# Tuning a nanobody against a DUF4351 protein

The target is a DUF4351 domain-containing protein from Clostridiaceae. The site of interest lies in its largely helical C-terminal portion, where charged and hydrophobic side chains mingle.

Target sequence: MTEVGKMIRDDGVREGMEKGIEKGIEKGIEKGIEKGKAELLVKQLTKKFGNLSEEYENKIMKLSDRVLDIISIDIFELESLDELDKYF

Starting nanobody (VHH): EVQLVESGGGVVQPGGSLRLSCAASGSDIILLIMYWYRQAAGIERELIATIGYLGIATYVDSVKGRFTISRDNSENTMYLQMNSLRAEDTGLYYCAANPSPFSKRPEYWGQGTLVTVSS

This is the structural model for those sequences.
Amino acid sequence: MTEVGKMIRDDGVREGMEKGIEKGIEKGIEKGIEKGKAELLVKQLTKKFGNLSEEYENKIMKLSDRVLDIISIDIFELESLDELDKYF
Amino acid sequence: EVQLVESGGGVVQPGGSLRLSCAASGSDIILLIMYWYRQAAGIERELIATIGYLGIATYVDSVKGRFTISRDNSENTMYLQMNSLRAEDTGLYYCAANPSPFSKRPEYWGQGTLVTVSS
Repeated sequence: MTEVGKMIRDDGVREGMEKGIEKGIEKGIEKGIEKGKAELLVKQLTKKFGNLSEEYENKIMKLSDRVLDIISIDIFELESLDELDKYF
Repeated sequence: EVQLVESGGGVVQPGGSLRLSCAASGSDIILLIMYWYRQAAGIERELIATIGYLGIATYVDSVKGRFTISRDNSENTMYLQMNSLRAEDTGLYYCAANPSPFSKRPEYWGQGTLVTVSS
């Protein structure tokens, strides 16, 4: 392997590592937002309807950020916990 | 704008099977509640199956145990596996989608694919 070929390969490894770290940080922030939104939604539903079953809490914790936003708006129109089944 | 295109309809004998596909574009299907409806001649469309954000399916009694709704997120496609088909299953099958289940009717509709169950 020539010195130029080694330098090109080493630059490629460094760039891949830097992009990998940046992507990991972005995913961590997204997961934190989803967790925070899900915990808030559980509190809101508990206030409105009483304690949620473990099953409902677990399902809410699996929902993406965007879906949690949808439910958080719809909560003002929900009449019962049973209607949550339509989201899952 | 979400667009839905059904395929996989055809003619099949009673007791046979078909798999319908609904290819979606314009949105990731993980952000949609998706549905299968069917319409027999002279009858209003009826909901037969749903699949929610977590992939949990529900079915009307007439198809429960015979039909299976599923999705492939990497292909952005929903499926309906139809087994043990009966003559009364004949009709136009529509896929539909909605970004929220609160709306009483789906916002987006395909054009339909015909399923004919006859000997």

Every structure and every shift in binding described here comes from computation, not measurement. Residues are numbered sequentially along each chain, without an antibody numbering scheme, and belong to the nanobody unless marked as the target's. Each variant is built from and compared with the current lead, initially the starting design.

## 1. Positions 52 and 102

Q: What happens with phenylalanine in place of Gly52 in CDR2 and aspartate in place of Phe102 in CDR3?

A: The variant ranks worse. Neither it nor the starting design can be placed reliably on the target, so contacts offer no explanation.

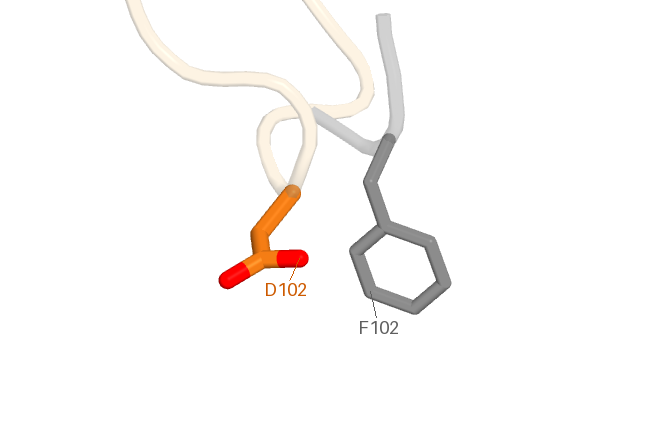
Aspartate in place of Phe102, with the old binder laid onto the new pose; old side chains are gray, new ones orange and target residues blue, though none is near enough to draw here. Throughout, dashed lines are the polar contacts of just the one model drawn; the text goes by what most predictions agree on, which may be fewer bonds.

## 2. Positions 54 and 100

Q: What about isoleucine in place of Leu54 in CDR2, with methionine in place of Ser100 in CDR3?

A: The pair is predicted to diminish binding. One mutation moves a branch point and the other trades a hydroxyl for a long nonpolar chain, but where they meet the target is uncertain.

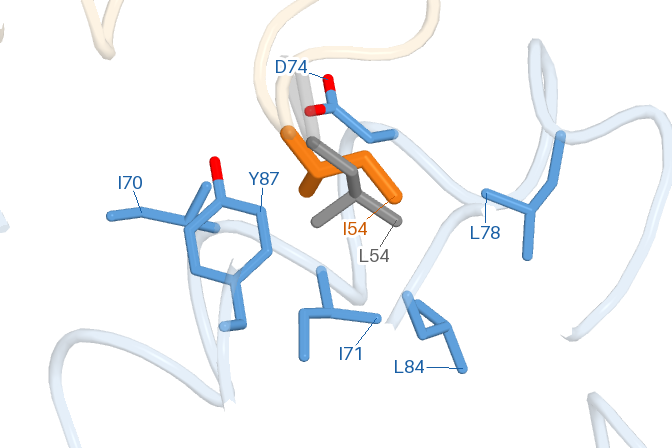
Isoleucine in place of Leu54 near target Ile70, Asp74 and Tyr87, with the old binder laid onto the new pose.

## 3. Positions 31 and 54

Q: How do two aromatics fare, phenylalanine in place of Leu31 in CDR1 and tyrosine in place of Leu54?

A: This variant is expected to be a weaker binder. It too lacks a dependable pose, and neither ring can be blamed separately.

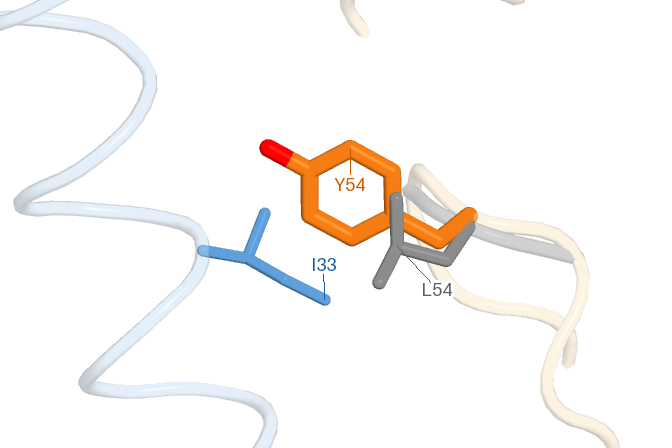
Tyrosine in place of Leu54 near target Ile33, with the old binder laid onto the new pose.

## 4. Position 100

Q: What does leucine in place of Ser100 do alone?

A: It is predicted to be harmful. The position may prefer something small or polar, though there are no trustworthy contacts to check that against.

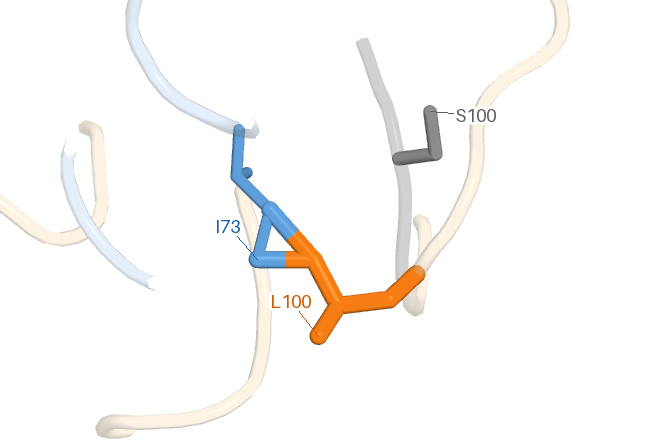
Leucine in place of Ser100 near target Ile73, with the old binder laid onto the new pose.

## 5. Position 56

Q: What follows from asparagine in place of Ile56 in CDR2?

A: It ranks worse. The docking remains too uncertain to show why this polar swap loses, and the starting design stays the current lead.

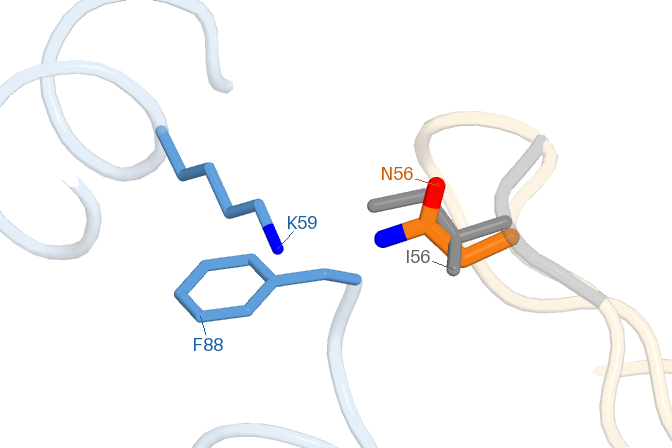
Asparagine in place of Ile56, with target Lys59 and Phe88.

## 6. Position 33

Q: How does valine in place of Ile33 in CDR1 compare?

A: It is predicted to improve binding, and the variant becomes the current lead. The nanobody now has a credible pose, with CDR2 against the target's terminal Phe88 and CDR3 against target Asp74 and Glu77. Val33 itself only grazes target Lys86, so trimming one carbon may act indirectly, by letting neighboring loops settle.

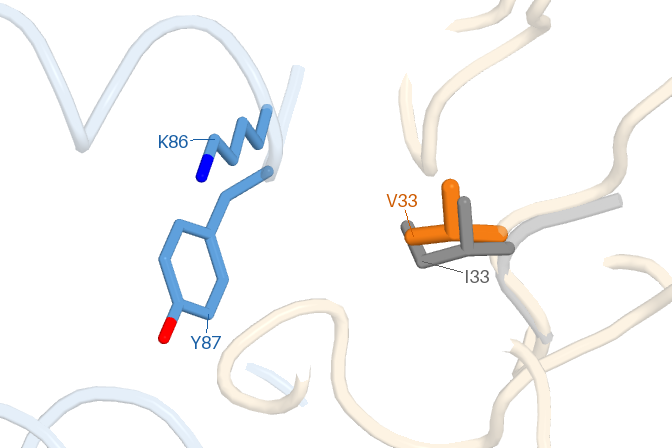
Valine in place of Ile33, with target Lys86 and Tyr87.

## 7. Positions 99 and 102

Q: In CDR3, what comes of phenylalanine in place of Pro99 and histidine in place of Phe102?

A: The variant ranks better, and both mutations carry forward. Phe99, like the proline, just brushes target Ile70. Phe102 rests against target Asp74 and Glu77, whereas His102 keeps only the glutamate contact. A more polar ring may suit that acidic patch, or losing proline may relax the loop, but the contacts show no clear gain.

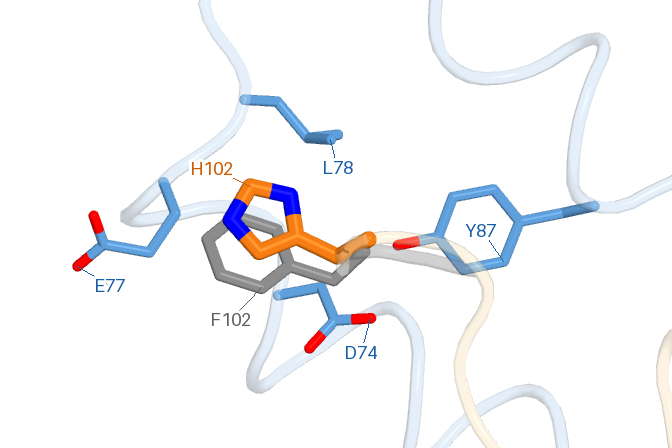
Histidine in place of Phe102, with target Asp74, Glu77, Leu78 and Tyr87.

## 8. Positions 52, 54 and 99

Q: What about leucine in place of Gly52, tryptophan in place of Leu54 and valine in place of Phe99?

A: Together they are predicted to impair binding severely, and the pose becomes unreliable. In the current lead, Gly52 skims target Lys86, Tyr87 and Phe88, while Leu54 nestles among target Lys59, Lys62, Leu63 and Phe88. Extra bulk plausibly crowds this close approach, though Val99 may contribute too.

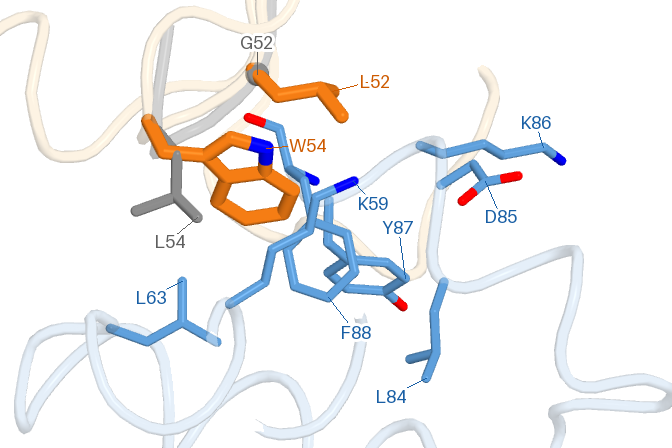
Tryptophan in place of Leu54 and leucine in place of Gly52, laid onto the earlier pose near target Lys59, Leu63, Tyr87 and Phe88.

## 9. Positions 31, 56 and 102

Q: What is the effect of aspartate in place of Leu31, asparagine in place of Ile56 and leucine in place of His102?

A: This variant is expected to be a stronger binder and becomes the current lead. Asp31 keeps the packing against target Arg66 and adds a hydrogen bond to target Ser64. Asn56 gives up target Lys59 but retains the packing and backbone hydrogen bond with target Phe88. Position 102 shifts from target Glu77 to target Asp74 and Leu78, the latter a natural hydrophobic partner for leucine. Tyr53 also gains contact with target Leu63.

Asn56 alone ranks worse in variant 5, so either its effect depends on context or its companions outweigh it.

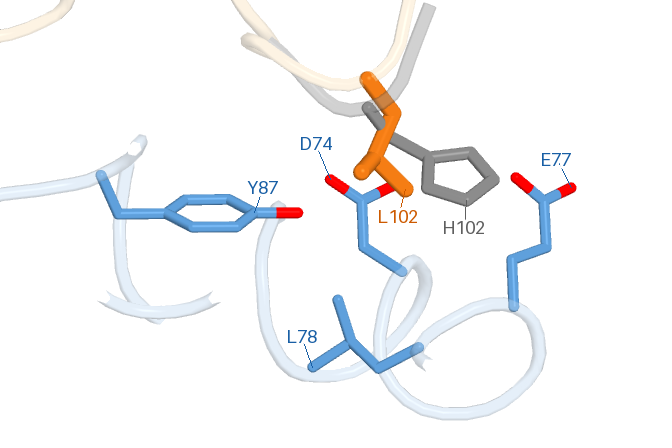
Leucine in place of His102, with target Asp74, Glu77, Leu78 and Tyr87.

## 10. Positions 100 and 101

Q: How does CDR3 respond to tyrosine in place of both Ser100 and Pro101?

A: The variant ranks far worse and no longer docks convincingly. In the current lead, Ser100 hydrogen-bonds to target Asp74 and Pro101 lies against target Lys86 and Tyr87. Two large rings probably fit poorly here, and the loop also loses proline's rigidity.

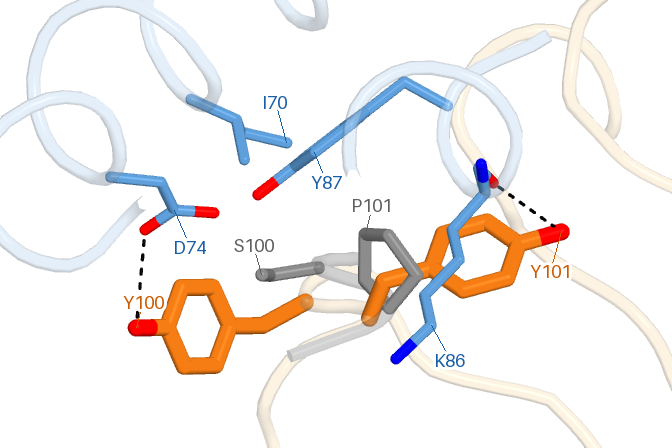
Tyrosine in place of Ser100 and Pro101, with target Ile70, Asp74, Lys86 and Tyr87.

## 11. Position 53

Q: What does arginine in place of Tyr53 in CDR2 do?

A: It is predicted to diminish binding sharply. Tyr53 packs against target Val67 and Tyr87, touches target Leu63, and pairs its backbone with target Tyr87 and Phe88. With arginine, no reliable pose remains. A flexible, charged chain is probably a poor substitute for a ring on this hydrophobic surface.

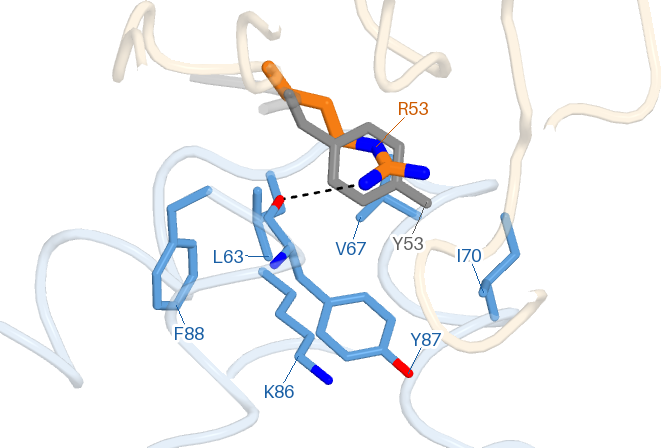
Arginine in place of Tyr53, with target Leu63, Val67, Tyr87 and Phe88.

## 12. Positions 32 and 98

Q: What happens with tyrosine in place of Leu32 in CDR1 and glycine in place of Asn98 in CDR3?

A: The pair is predicted to boost binding greatly, and both join the current lead. Neither position steadily touches the target before or after. Elsewhere, Thr50 gains packing against target Lys86 and Leu102 against target Glu77, while Asp31 loses its bond to target Ser64 and Tyr53 leaves target Leu63. Loop reshaping is a reasonable inference, but contacts alone do not explain so large a gain.

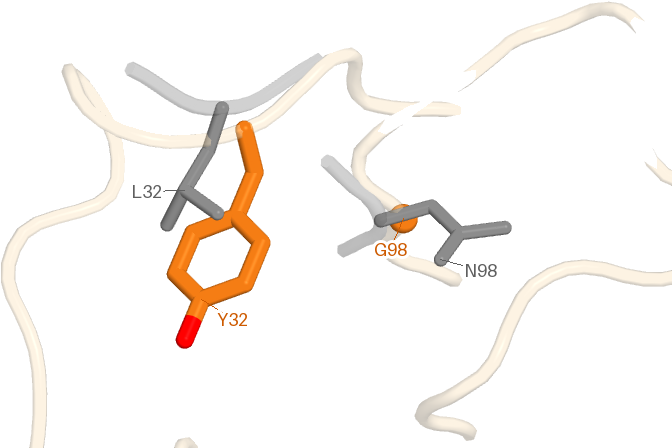
Tyrosine in place of Leu32 and glycine in place of Asn98, with no target residue near enough to draw.

## 13. Positions 56 and 104

Q: How about glycine in place of Asn56, with proline in place of Lys104 in CDR3?

A: The combination is predicted to be harmful. Gly56 keeps the backbone bond to target Phe88 but lacks asparagine's packing there and its hydrogen bond to the backbone of target Asp85. Thr50 also leaves target Lys86, and Tyr53 loses its backbone bond to target Phe88. Position 104 has no lasting target contact either way, although proline could alter the loop.

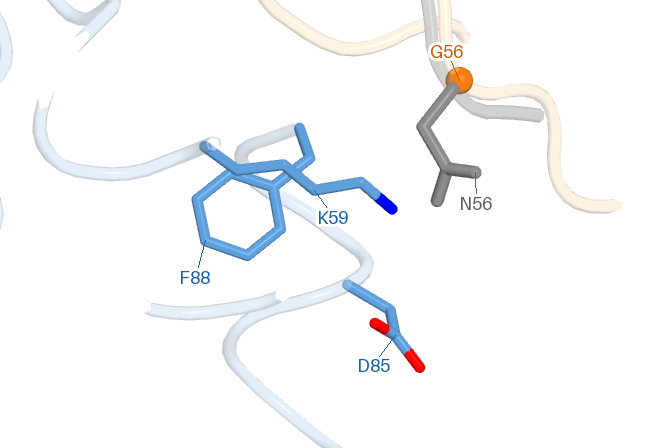
Glycine in place of Asn56, with target Lys59, Asp85 and Phe88.

## 14. Positions 99 and 102

Q: What results from proline in place of Phe99 and arginine in place of Leu102?

A: The variant is expected to be a much weaker binder. Arg102 forms salt bridges with target Glu77 and Glu83 and reaches target Tyr87, but abandons target Leu78. Phe99, by now resting on target Arg66, gives way to a proline that only grazes target Ile70. Asp31 trades a salt bridge with target Arg66 for a hydrogen bond to target Ser64, and Thr50 leaves target Lys86. These losses may outweigh the new charge pairs, which often contribute little when exposed to water.

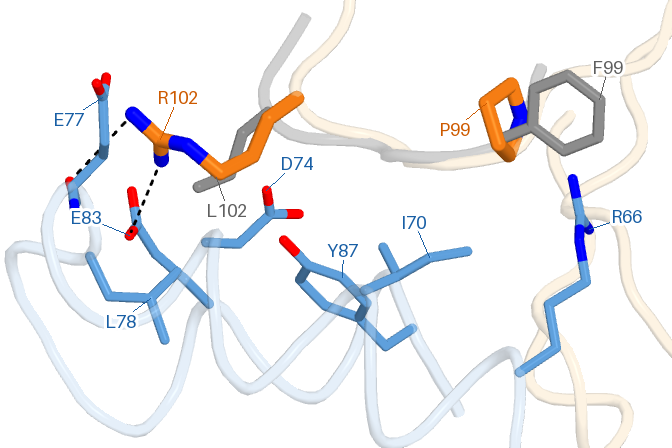
Arginine in place of Leu102 and proline in place of Phe99, with target Arg66, Ile70, Glu77, Leu78 and Glu83.

## 15. Positions 52, 53 and 58

Q: How does CDR2 take tryptophan in place of Gly52, phenylalanine in place of Tyr53 and leucine in place of Thr58?

A: The result ranks far worse. Trp52 packs against target Lys86, and Phe53 keeps the ring contacts with target Val67 and Tyr87, but its backbone bonds to target Tyr87 and Phe88 vanish. Positions 56 and 58 both lose target Asp85. Thr50 and Leu102 lose some packing, while Asp31 regains target Ser64. The tryptophan may wedge the backbones apart, though its effect is not isolated.

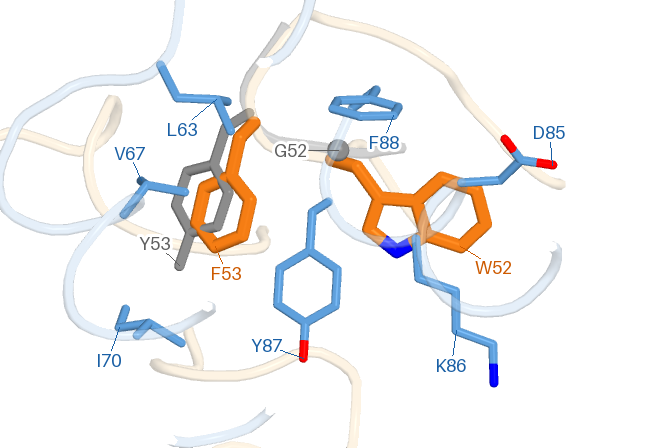
Phenylalanine in place of Tyr53 and tryptophan in place of Gly52, with target Val67, Lys86, Tyr87 and Phe88.

## 16. Positions 31 and 56

Q: What about leucine in place of Asp31 and serine in place of Asn56?

A: They are predicted to impair binding. Leu31 still lies against target Arg66 and bonds to it through its own backbone, but cannot form aspartate's salt bridge. Ser56 holds target Phe88 yet loses the bond to target Asp85, perhaps because it is shorter. Either loss could matter.

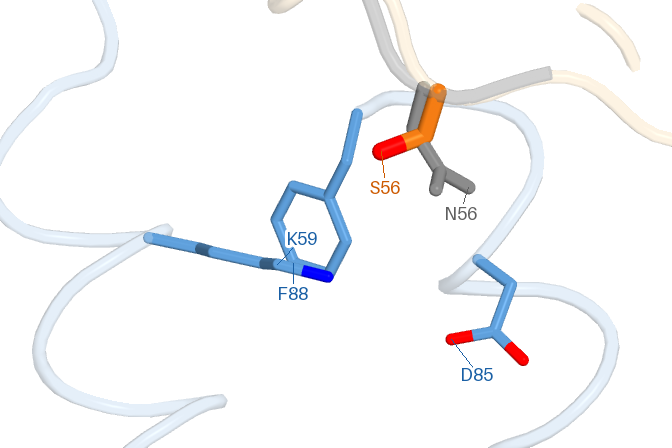
Serine in place of Asn56, with target Lys59, Asp85 and Phe88.

## 17. Position 100

Q: What does valine in place of Ser100 do?

A: It is predicted to be very harmful, leaving the pose uncertain. Valine lacks the hydroxyl to bond with target Asp74 and adds a branch. This single mutation supports the inference that the position needs a small hydrogen-bond donor.

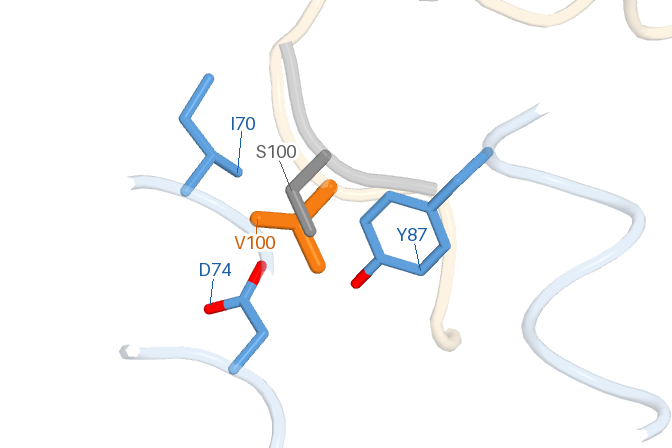
Valine in place of Ser100, with target Ile70, Asp74 and Tyr87.

## 18. Positions 55, 56 and 100

Q: What comes of alanine in place of Gly55 in CDR2, aspartate in place of Asn56 and threonine in place of Ser100?

A: The variant ranks worse. Positions 55 and 56 keep their backbone bonds to target Phe88, and Thr100 bonds to target Tyr87 as well as Asp74. Asp56 gains a salt bridge with target Lys59 but loses the bond to target Asp85, probably because it lacks asparagine's donor group. Thr50 also leaves target Lys86. No single mutation can be blamed.

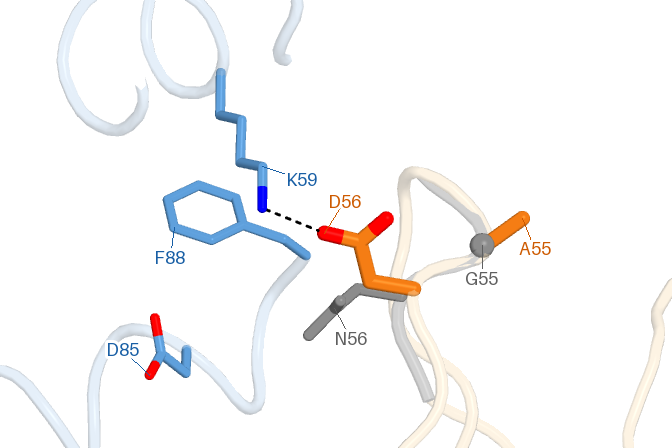
Aspartate in place of Asn56 and alanine in place of Gly55, with target Lys59, Asp85 and Phe88.

## What the target wants

The best design is variant 12, which ranks far better than the start and has a confidently predicted interface. It carries Asp31, Tyr32, Val33, Asn56, Gly98, Phe99 and Leu102.

Final sequence: EVQLVESGGGVVQPGGSLRLSCAASGSDIIDYVMYWYRQAAGIERELIATIGYLGNATYVDSVKGRFTISRDNSENTMYLQMNSLRAEDTGLYYCAAGFSPLSKRPEYWGQGTLVTVSS

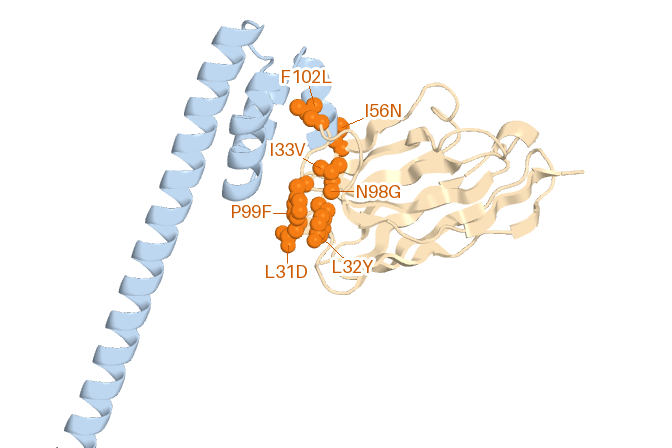
The final complex, with the target pale blue, the binder pale orange and side chains that differ from the start as orange spheres.

The predictions favor a CDR2 whose backbone, from Tyr53 to Asn56, hydrogen-bonds to the target's C-terminal end. They prefer an aromatic ring at 53 against target Val67 and Tyr87, leucine at 54 against target Leu63 and Phe88, glycines at 52 and 55, and an amide at 56 that reaches target Asp85. Thr50 and Thr58 add packing against target Lys86 and Asp85, respectively.

In CDR3 they favor serine at 100 for target Asp74, proline at 101 against target Lys86 and Tyr87, and leucine at 102 beside target Leu78. Acidic Asp31 and aromatic Phe99 engage target Arg66. Val33 and the Tyr32–Gly98 pair are predicted to be helpful despite little or no direct contact.

They disfavor arginine at 53, nonpolar residues at 100, and combinations that add bulk at 52 or 54 or gain salt bridges at the cost of existing packing and hydrogen bonds.